The binder covered a surface of the ACT domain-containing protein from Fervidobacterium made of three adjoining parts: the exposed edge of a β-sheet, a helix running beside that edge, and one face of the sheet. The binder itself was a 63-residue minibinder. All structures and binding outcomes described here were predicted by computer, and none was measured.

Target sequence: MEFEKLIVSVVNEMTYYLLKNGAHVVSTEIVTLERSFYIVLEARMNVKDEMLTELRKISKIKDHPELRYYSALATSVGNLQDIFIIAPNMKKFEVFEDDNGIKIEIFVER

Starting binder sequence: EEIELTIRIFVSSDVDPEAVKAGFQEAAREIERASGGRARSYITVYVASDEAARRRLRRRRRR

In the starting model, the binder's first strand paired with the sheet edge through backbone hydrogen bonds, from target His24 to Thr32. Its first helix lay against the target's helix, and its second helix crossed the sheet face. Each candidate was made by mutating the running best, which was initially the starting design.

Candidate 1 combined L5Y and R54F. Binder Leu5, on the pairing strand, rested against target Leu19 and Val26, while Arg54 in the second helix touched target Leu33. Predicted binding was greatly reduced, and the binder could no longer be placed reliably. Tyrosine may have been too large and polar for the leucine's hydrophobic site, although R54F could also have contributed.

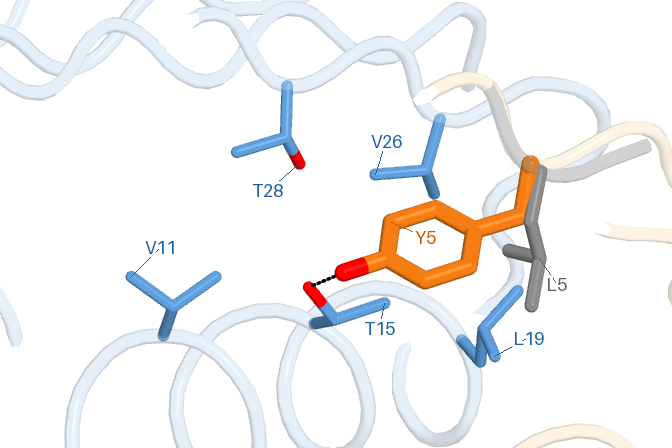
L5Y near target Thr15, Leu19 and Val26, with the old side chain in gray, the new one in orange and target residues in blue. These views use one predicted model apiece and draw its polar contacts as dashes; the text goes by what most predictions agree on, which may be fewer bonds.

Candidate 2 carried S12I and F24N. Ser12, in a binder loop, touched target Leu33, and Phe24 reached from the binder's first helix to target Val8, Val11, Asn12 and Ile30. The calculation disfavored the pair. Ile12 kept the contact with Leu33, but Asn24 only grazed the two valines and the isoleucine. A small amide probably could not cover this nonpolar patch as the aromatic ring had.

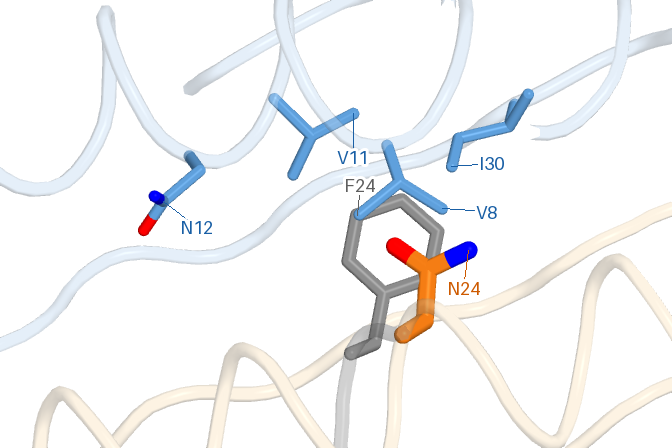
F24N among target Val8, Val11, Asn12 and Ile30.

Candidate 3 changed neighbors on the binder's strand, with I7T and R8Y. Ile7 made only glancing contact with target Thr28 and Ile30, and Arg8 formed backbone hydrogen bonds to the same residues. Predicted binding was reduced. Tyr8 preserved the pairing and Thr7 settled against Thr28, but other contacts shifted, and binder Ile31 lost target Leu19. The local contacts offered no clear explanation.

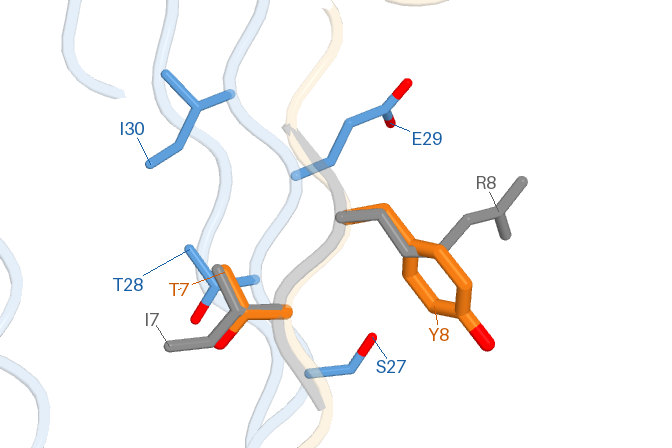
R8Y and I7T opposite target Ser27, Thr28, Glu29 and Ile30.

Candidate 4 introduced V11K and S12T where the binder's strand ran into a loop. Val11 brushed target Thr32, and Ser12 lay against target Leu33. This combination was strongly disfavored by the calculation, which gave no dependable bound structure. Valine suits β-strands, so a long, charged lysine might have unsettled the strand's end, but its effect could not be separated from that of S12T.

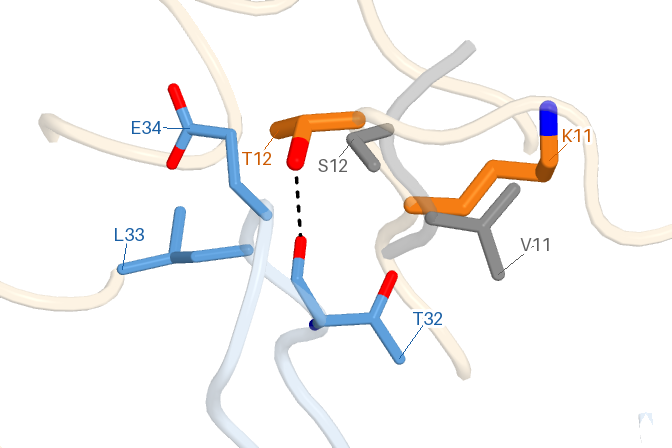
S12T and V11K beside target Thr32, Leu33 and Glu34.

Candidate 5 paired S12W, at the loop position touching target Leu33, with A27S, where the binder's first helix met target Asn12. The result was reduced predicted binding, and the binder's position became uncertain. A bulky indole may have crowded the loop, or serine, a poorer helix former than alanine, may have weakened the helix.

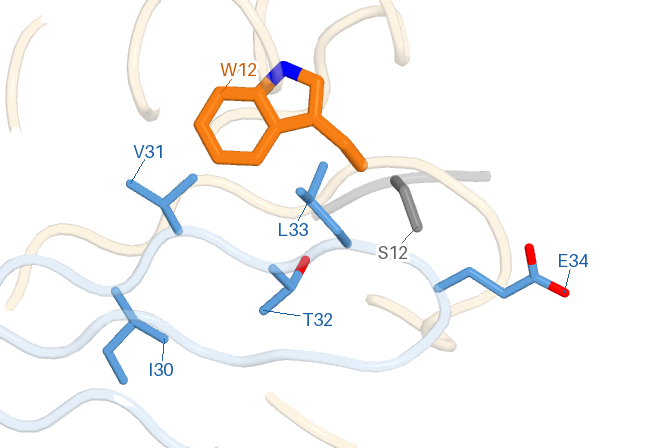
S12W beside the target stretch from Ile30 to Glu34.

Candidate 6 made L57V and R63P. Leu57 of the binder's second helix contacted target Tyr38, and the terminal Arg63 sat near the like charge of target Lys103. Predicted binding was essentially unchanged, so the mutations were not kept. Val57 touched target Val31 as well as Tyr38, while Pro63 made no lasting contact. Removing a possible repulsion at the chain's tip seemed to matter little, perhaps because a terminal residue can move away easily.

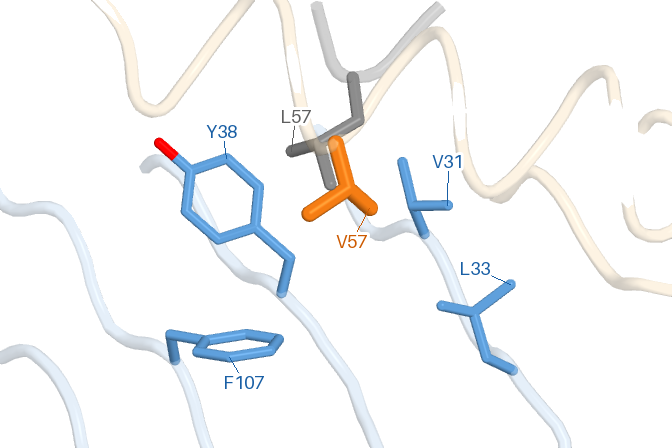
L57V with target Val31, Leu33, Tyr38 and Phe107.

Candidate 7 contained F10K and R63K. Binder Phe10 lay over target Glu29 and Val31 while its backbone bonded to Ile30 and Thr32; Arg63 was the terminal residue near target Lys103. Predicted binding was sharply reduced, and no trustworthy complex emerged. Since R63K conserved the charge at a position that had just tolerated proline, loss of the aromatic ring was the likelier cause.

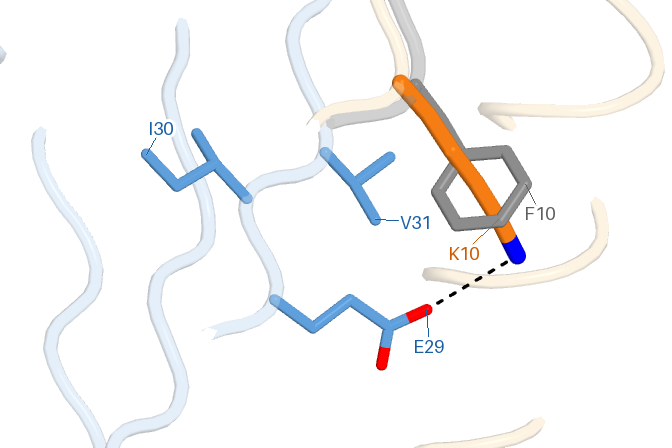
F10K over target Glu29, Ile30 and Val31.

Candidate 8 brought together L5P and I31V. Both binder residues touched target Leu19, with Leu5 also meeting Val26 and Ile31 meeting Tyr16. The calculation strongly disfavored this design and could not settle on a binding arrangement. Proline lacks a backbone NH and fits poorly within a β-strand, so it plausibly distorted the pairing segment. Shortening Ile31 may have further loosened the same hydrophobic cluster.

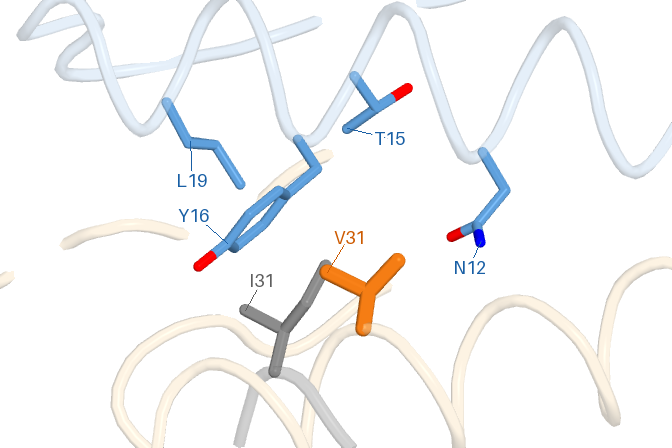
I31V facing target Asn12, Thr15, Tyr16 and Leu19.

Candidate 9 replaced two binder phenylalanines through F10V and F24A. Phe10 covered target Glu29 and Val31 on the sheet face, and Phe24 occupied the patch around target Val8, Val11 and Ile30. A large reduction in predicted binding followed, with no reliable placement. The smaller side chains presumably buried too little surface on either side of the paired strands, though their separate effects were unknown.

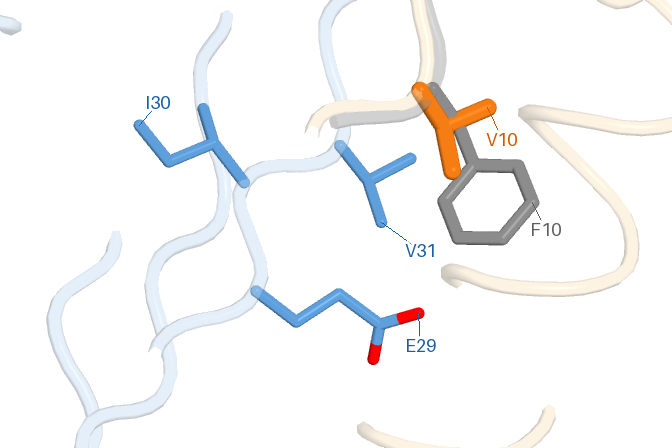
F10V next to target Glu29, Ile30 and Val31.

Candidate 10 joined R8F to F24N. Binder Arg8 paired through its backbone with target Thr28 and Ile30, and Phe24 sat between the target's helix and sheet edge. Predicted binding was greatly reduced, and the complex was too uncertain for contacts to be read. As in the other candidates lacking Phe24, poor coverage of the nonpolar patch was a likely factor, and a new ring on the strand did not make up for it.

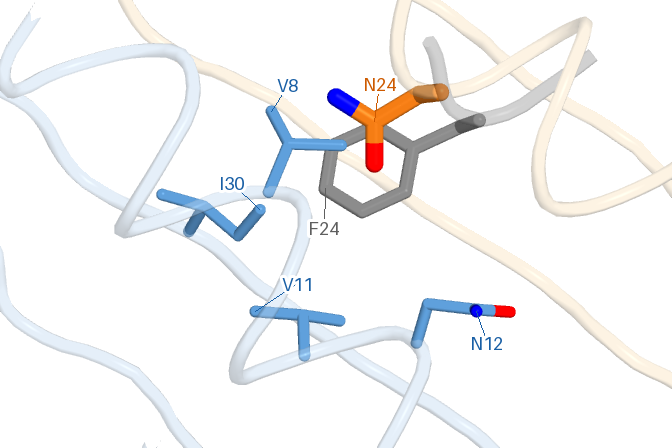
F24N shown against target Val8, Val11, Asn12 and Ile30.

Candidate 11 carried S12E and R60V. Binder Ser12 touched target Leu33, while Arg60 in the second helix formed a salt bridge with target Glu29 and leaned on Val40. The pair was disfavored by the calculation, and its bound geometry was unresolved. Valine could offer Glu29 no polar partner, and the new glutamate might have been repelled by nearby target Glu34.

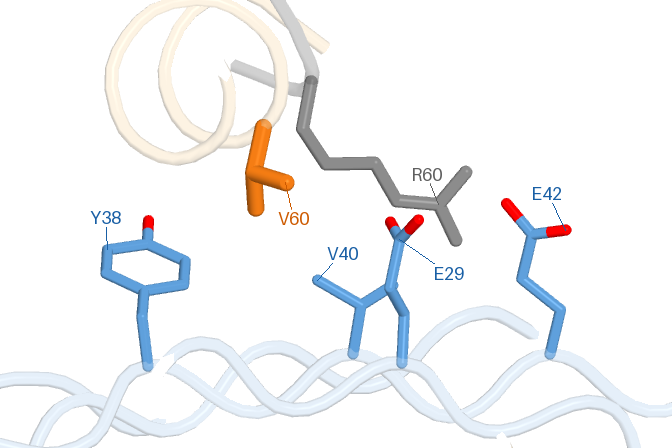
R60V near target Glu29, Tyr38, Val40 and Glu42.

Candidate 12 altered two isoleucines on the same side of the binder's strand, with I7T and I9A. Ile7 lightly touched target Thr28 and Ile30, and Ile9 rested on Ile30. Predicted binding was greatly improved, and this design became the running best. Thr7 and Ala9 kept much the same contacts. Elsewhere, binder Leu5 gained target Thr15, binder Val11 gained Thr32 and binder Val15 gained Phe3, while a few interactions disappeared, including a hydrogen bond from the Phe10 backbone to Thr32. Smaller side chains may have let the binder seat more snugly. I7T had also appeared in the disfavored candidate 3, which made I9A a tempting explanation, but neither mutation was tested alone.

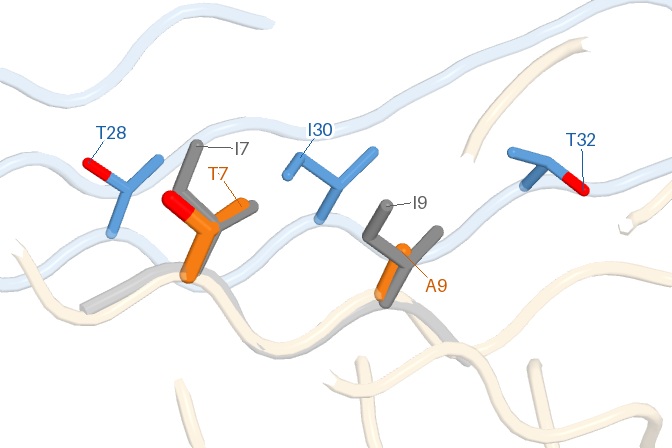
I9A and I7T across from target Thr28, Ile30 and Thr32.

Candidate 13 added E4D and R8K to the running best, which now carried Thr7 and Ala9. Binder Glu4 paired with target His24 and Val26, and Arg8 with Thr28 and Ile30. Predicted binding stayed about the same, and neither mutation was retained. Both new residues kept the pairing, although binder Leu5 lost contact with target Leu19. Positions that interacted through the backbone could apparently accept another side chain of the same charge.

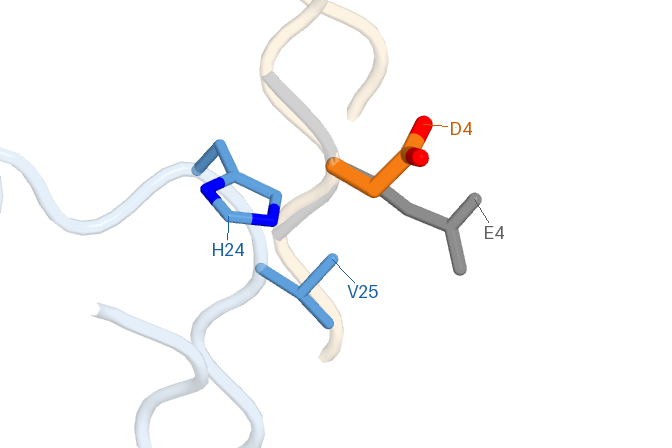
Binder mutation E4D beside target His24 and Val25.

Candidate 14 combined A19V in the binder's first helix with R54E in its second. Ala19 touched target Glu4, and Arg54 touched target Leu33. With predicted binding effectively unchanged, the running best stood. Both replacements kept those contacts. The tolerated charge reversal suggested that position 54 met the leucine through its hydrocarbon portion, which arginine and glutamate both have.

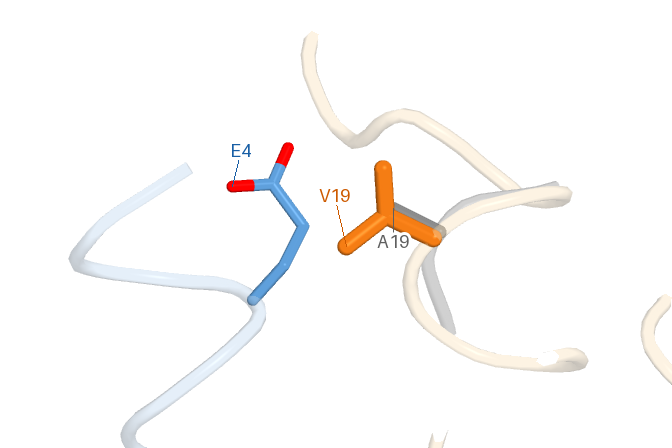
A19V next to target Glu4.

Candidate 15 placed V20Y and A27Y in the binder's first helix. Val20 contacted target Glu4, and Ala27 contacted target Asn12. The calculation strongly disfavored the pair. Tyr20 additionally reached target Ile7, and Tyr27 reached target Thr15 and Tyr16. However, binder Val11 and Val15 lost their contacts with target Thr32 and Phe3, and binder Asp16 lost a backbone hydrogen bond to target Glu4. The large rings may have wedged the helices apart, gaining local contacts at the cost of the overall fit.

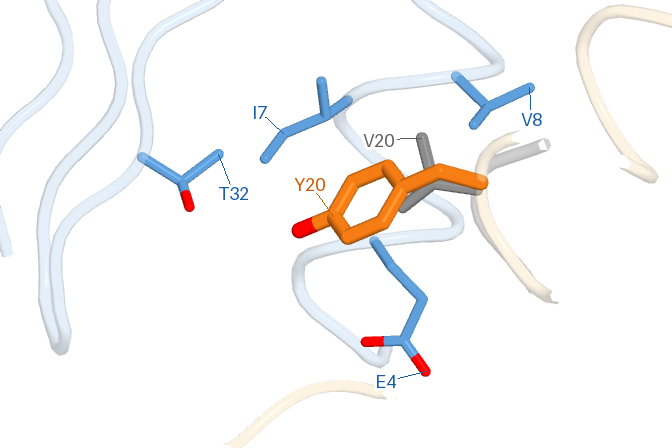
V20Y among target Glu4, Ile7, Val8 and Thr32.

Candidate 16 made I3V and R60T. Ile3, early in the binder's strand, touched target Leu19, and Arg60 lay against target Val40 and Glu29, forming a salt bridge with the latter. Predicted binding showed no real change, and the pair was set aside. Val3 now touched target His24, while Thr60 kept both packing contacts and hydrogen-bonded to Glu29. The salt bridge therefore seemed dispensable, at least when a hydroxyl supplied a polar partner, which the valine of candidate 11 could not do.

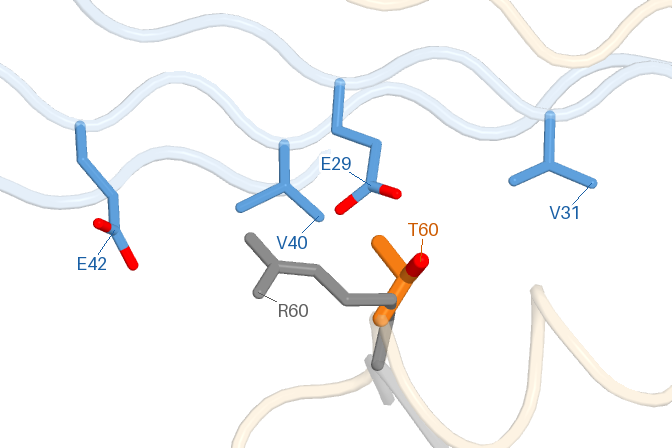
R60T with target Glu29, Val31, Val40 and Glu42.

Candidate 17 introduced R54K and R61M in the binder's second helix. Arg54 touched target Leu33, and Arg61 rested on target Tyr38 close to the positive charge of Lys92. The calculation was indifferent, so the running best remained. Lys54 and Met61 preserved the packing. The like-charge approach to Lys92 vanished, but another appeared between binder Arg63 and target Lys103; these effects may have been weak or may have offset each other.

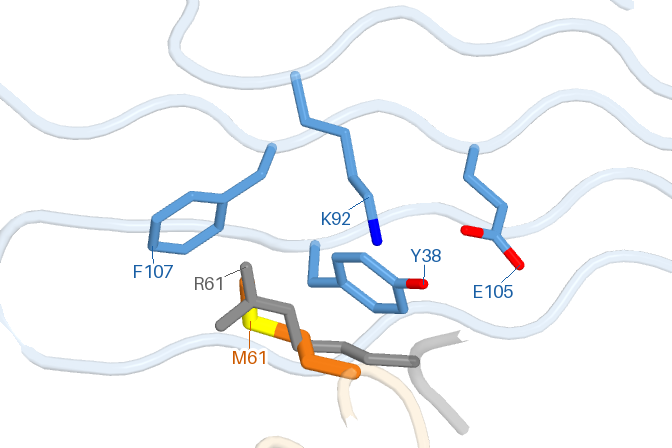
R61M near target Tyr38, Lys92, Glu105 and Phe107.

Candidate 18 paired T7K with L57I. Binder Thr7 only skimmed target Thr28 and Ile30, and Leu57 contacted target Tyr38. Predicted binding was improved, making this the new running best. Lys7 reached target Val11, probably with the hydrocarbon part of its long side chain, and Ile57 touched target Val31 and Leu33 in addition to Tyr38. Either gain in nonpolar packing could have explained the result.

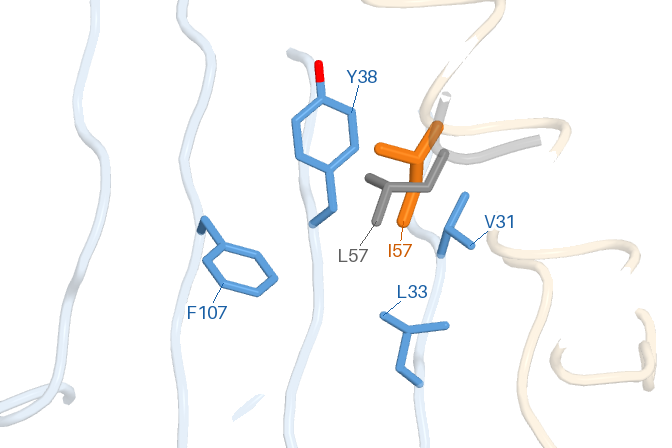
L57I against target Val31, Leu33, Tyr38 and Phe107.

Candidate 18 was the best design overall. It differed from the start by I7K, I9A and L57I, its predicted binding was greatly improved over the starting design, and its interface was modelled with confidence.

Final binder sequence: EEIELTKRAFVSSDVDPEAVKAGFQEAAREIERASGGRARSYITVYVASDEAARRRIRRRRRR

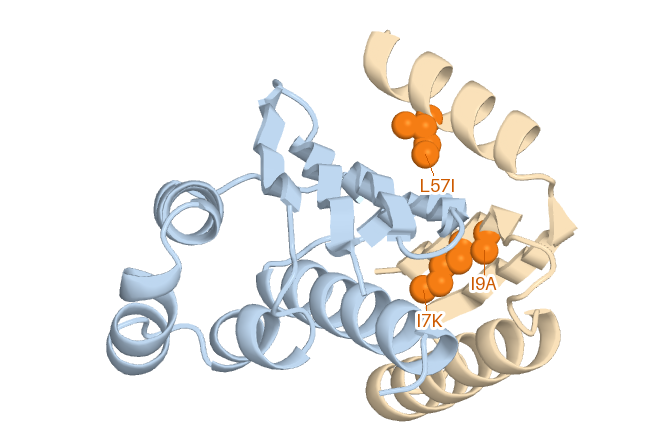
The whole final complex, with the target in pale blue, the binder in pale orange and the side chains changed by I7K, I9A and L57I as orange spheres.

The predictions favored a binder that extended the target's sheet, using the backbone at positions 4, 6, 8 and 10 to pair with target His24 through Thr32. Because mutations always came in pairs, the side-chain preferences around this strand remained inferences. The best design kept aromatic rings at binder position 10, over target Glu29, and at position 24, against target Val8, Val11 and Ile30. It also kept the aliphatic Leu5 and Ile31 around target Leu19. It had a small residue at position 9, a long one at position 7 reaching the target's helix, and isoleucine at position 57 spanning target Val31, Leu33 and Tyr38. At position 60, either arginine or threonine served as a polar partner for target Glu29.

Binder positions 54, 61 and 63 tolerated changes of charge, and positions 3, 4, 8 and 19 accepted conservative replacements. The calculation disfavored candidates that removed either interface phenylalanine, put proline or tyrosine at position 5, placed an aromatic ring at position 8, or set tyrosines at positions 20 and 27 between the helices. Every candidate that replaced Ser12 also had reduced predicted binding, so the predictions supported keeping this serine, which hydrogen-bonded to target Thr32 in the final model.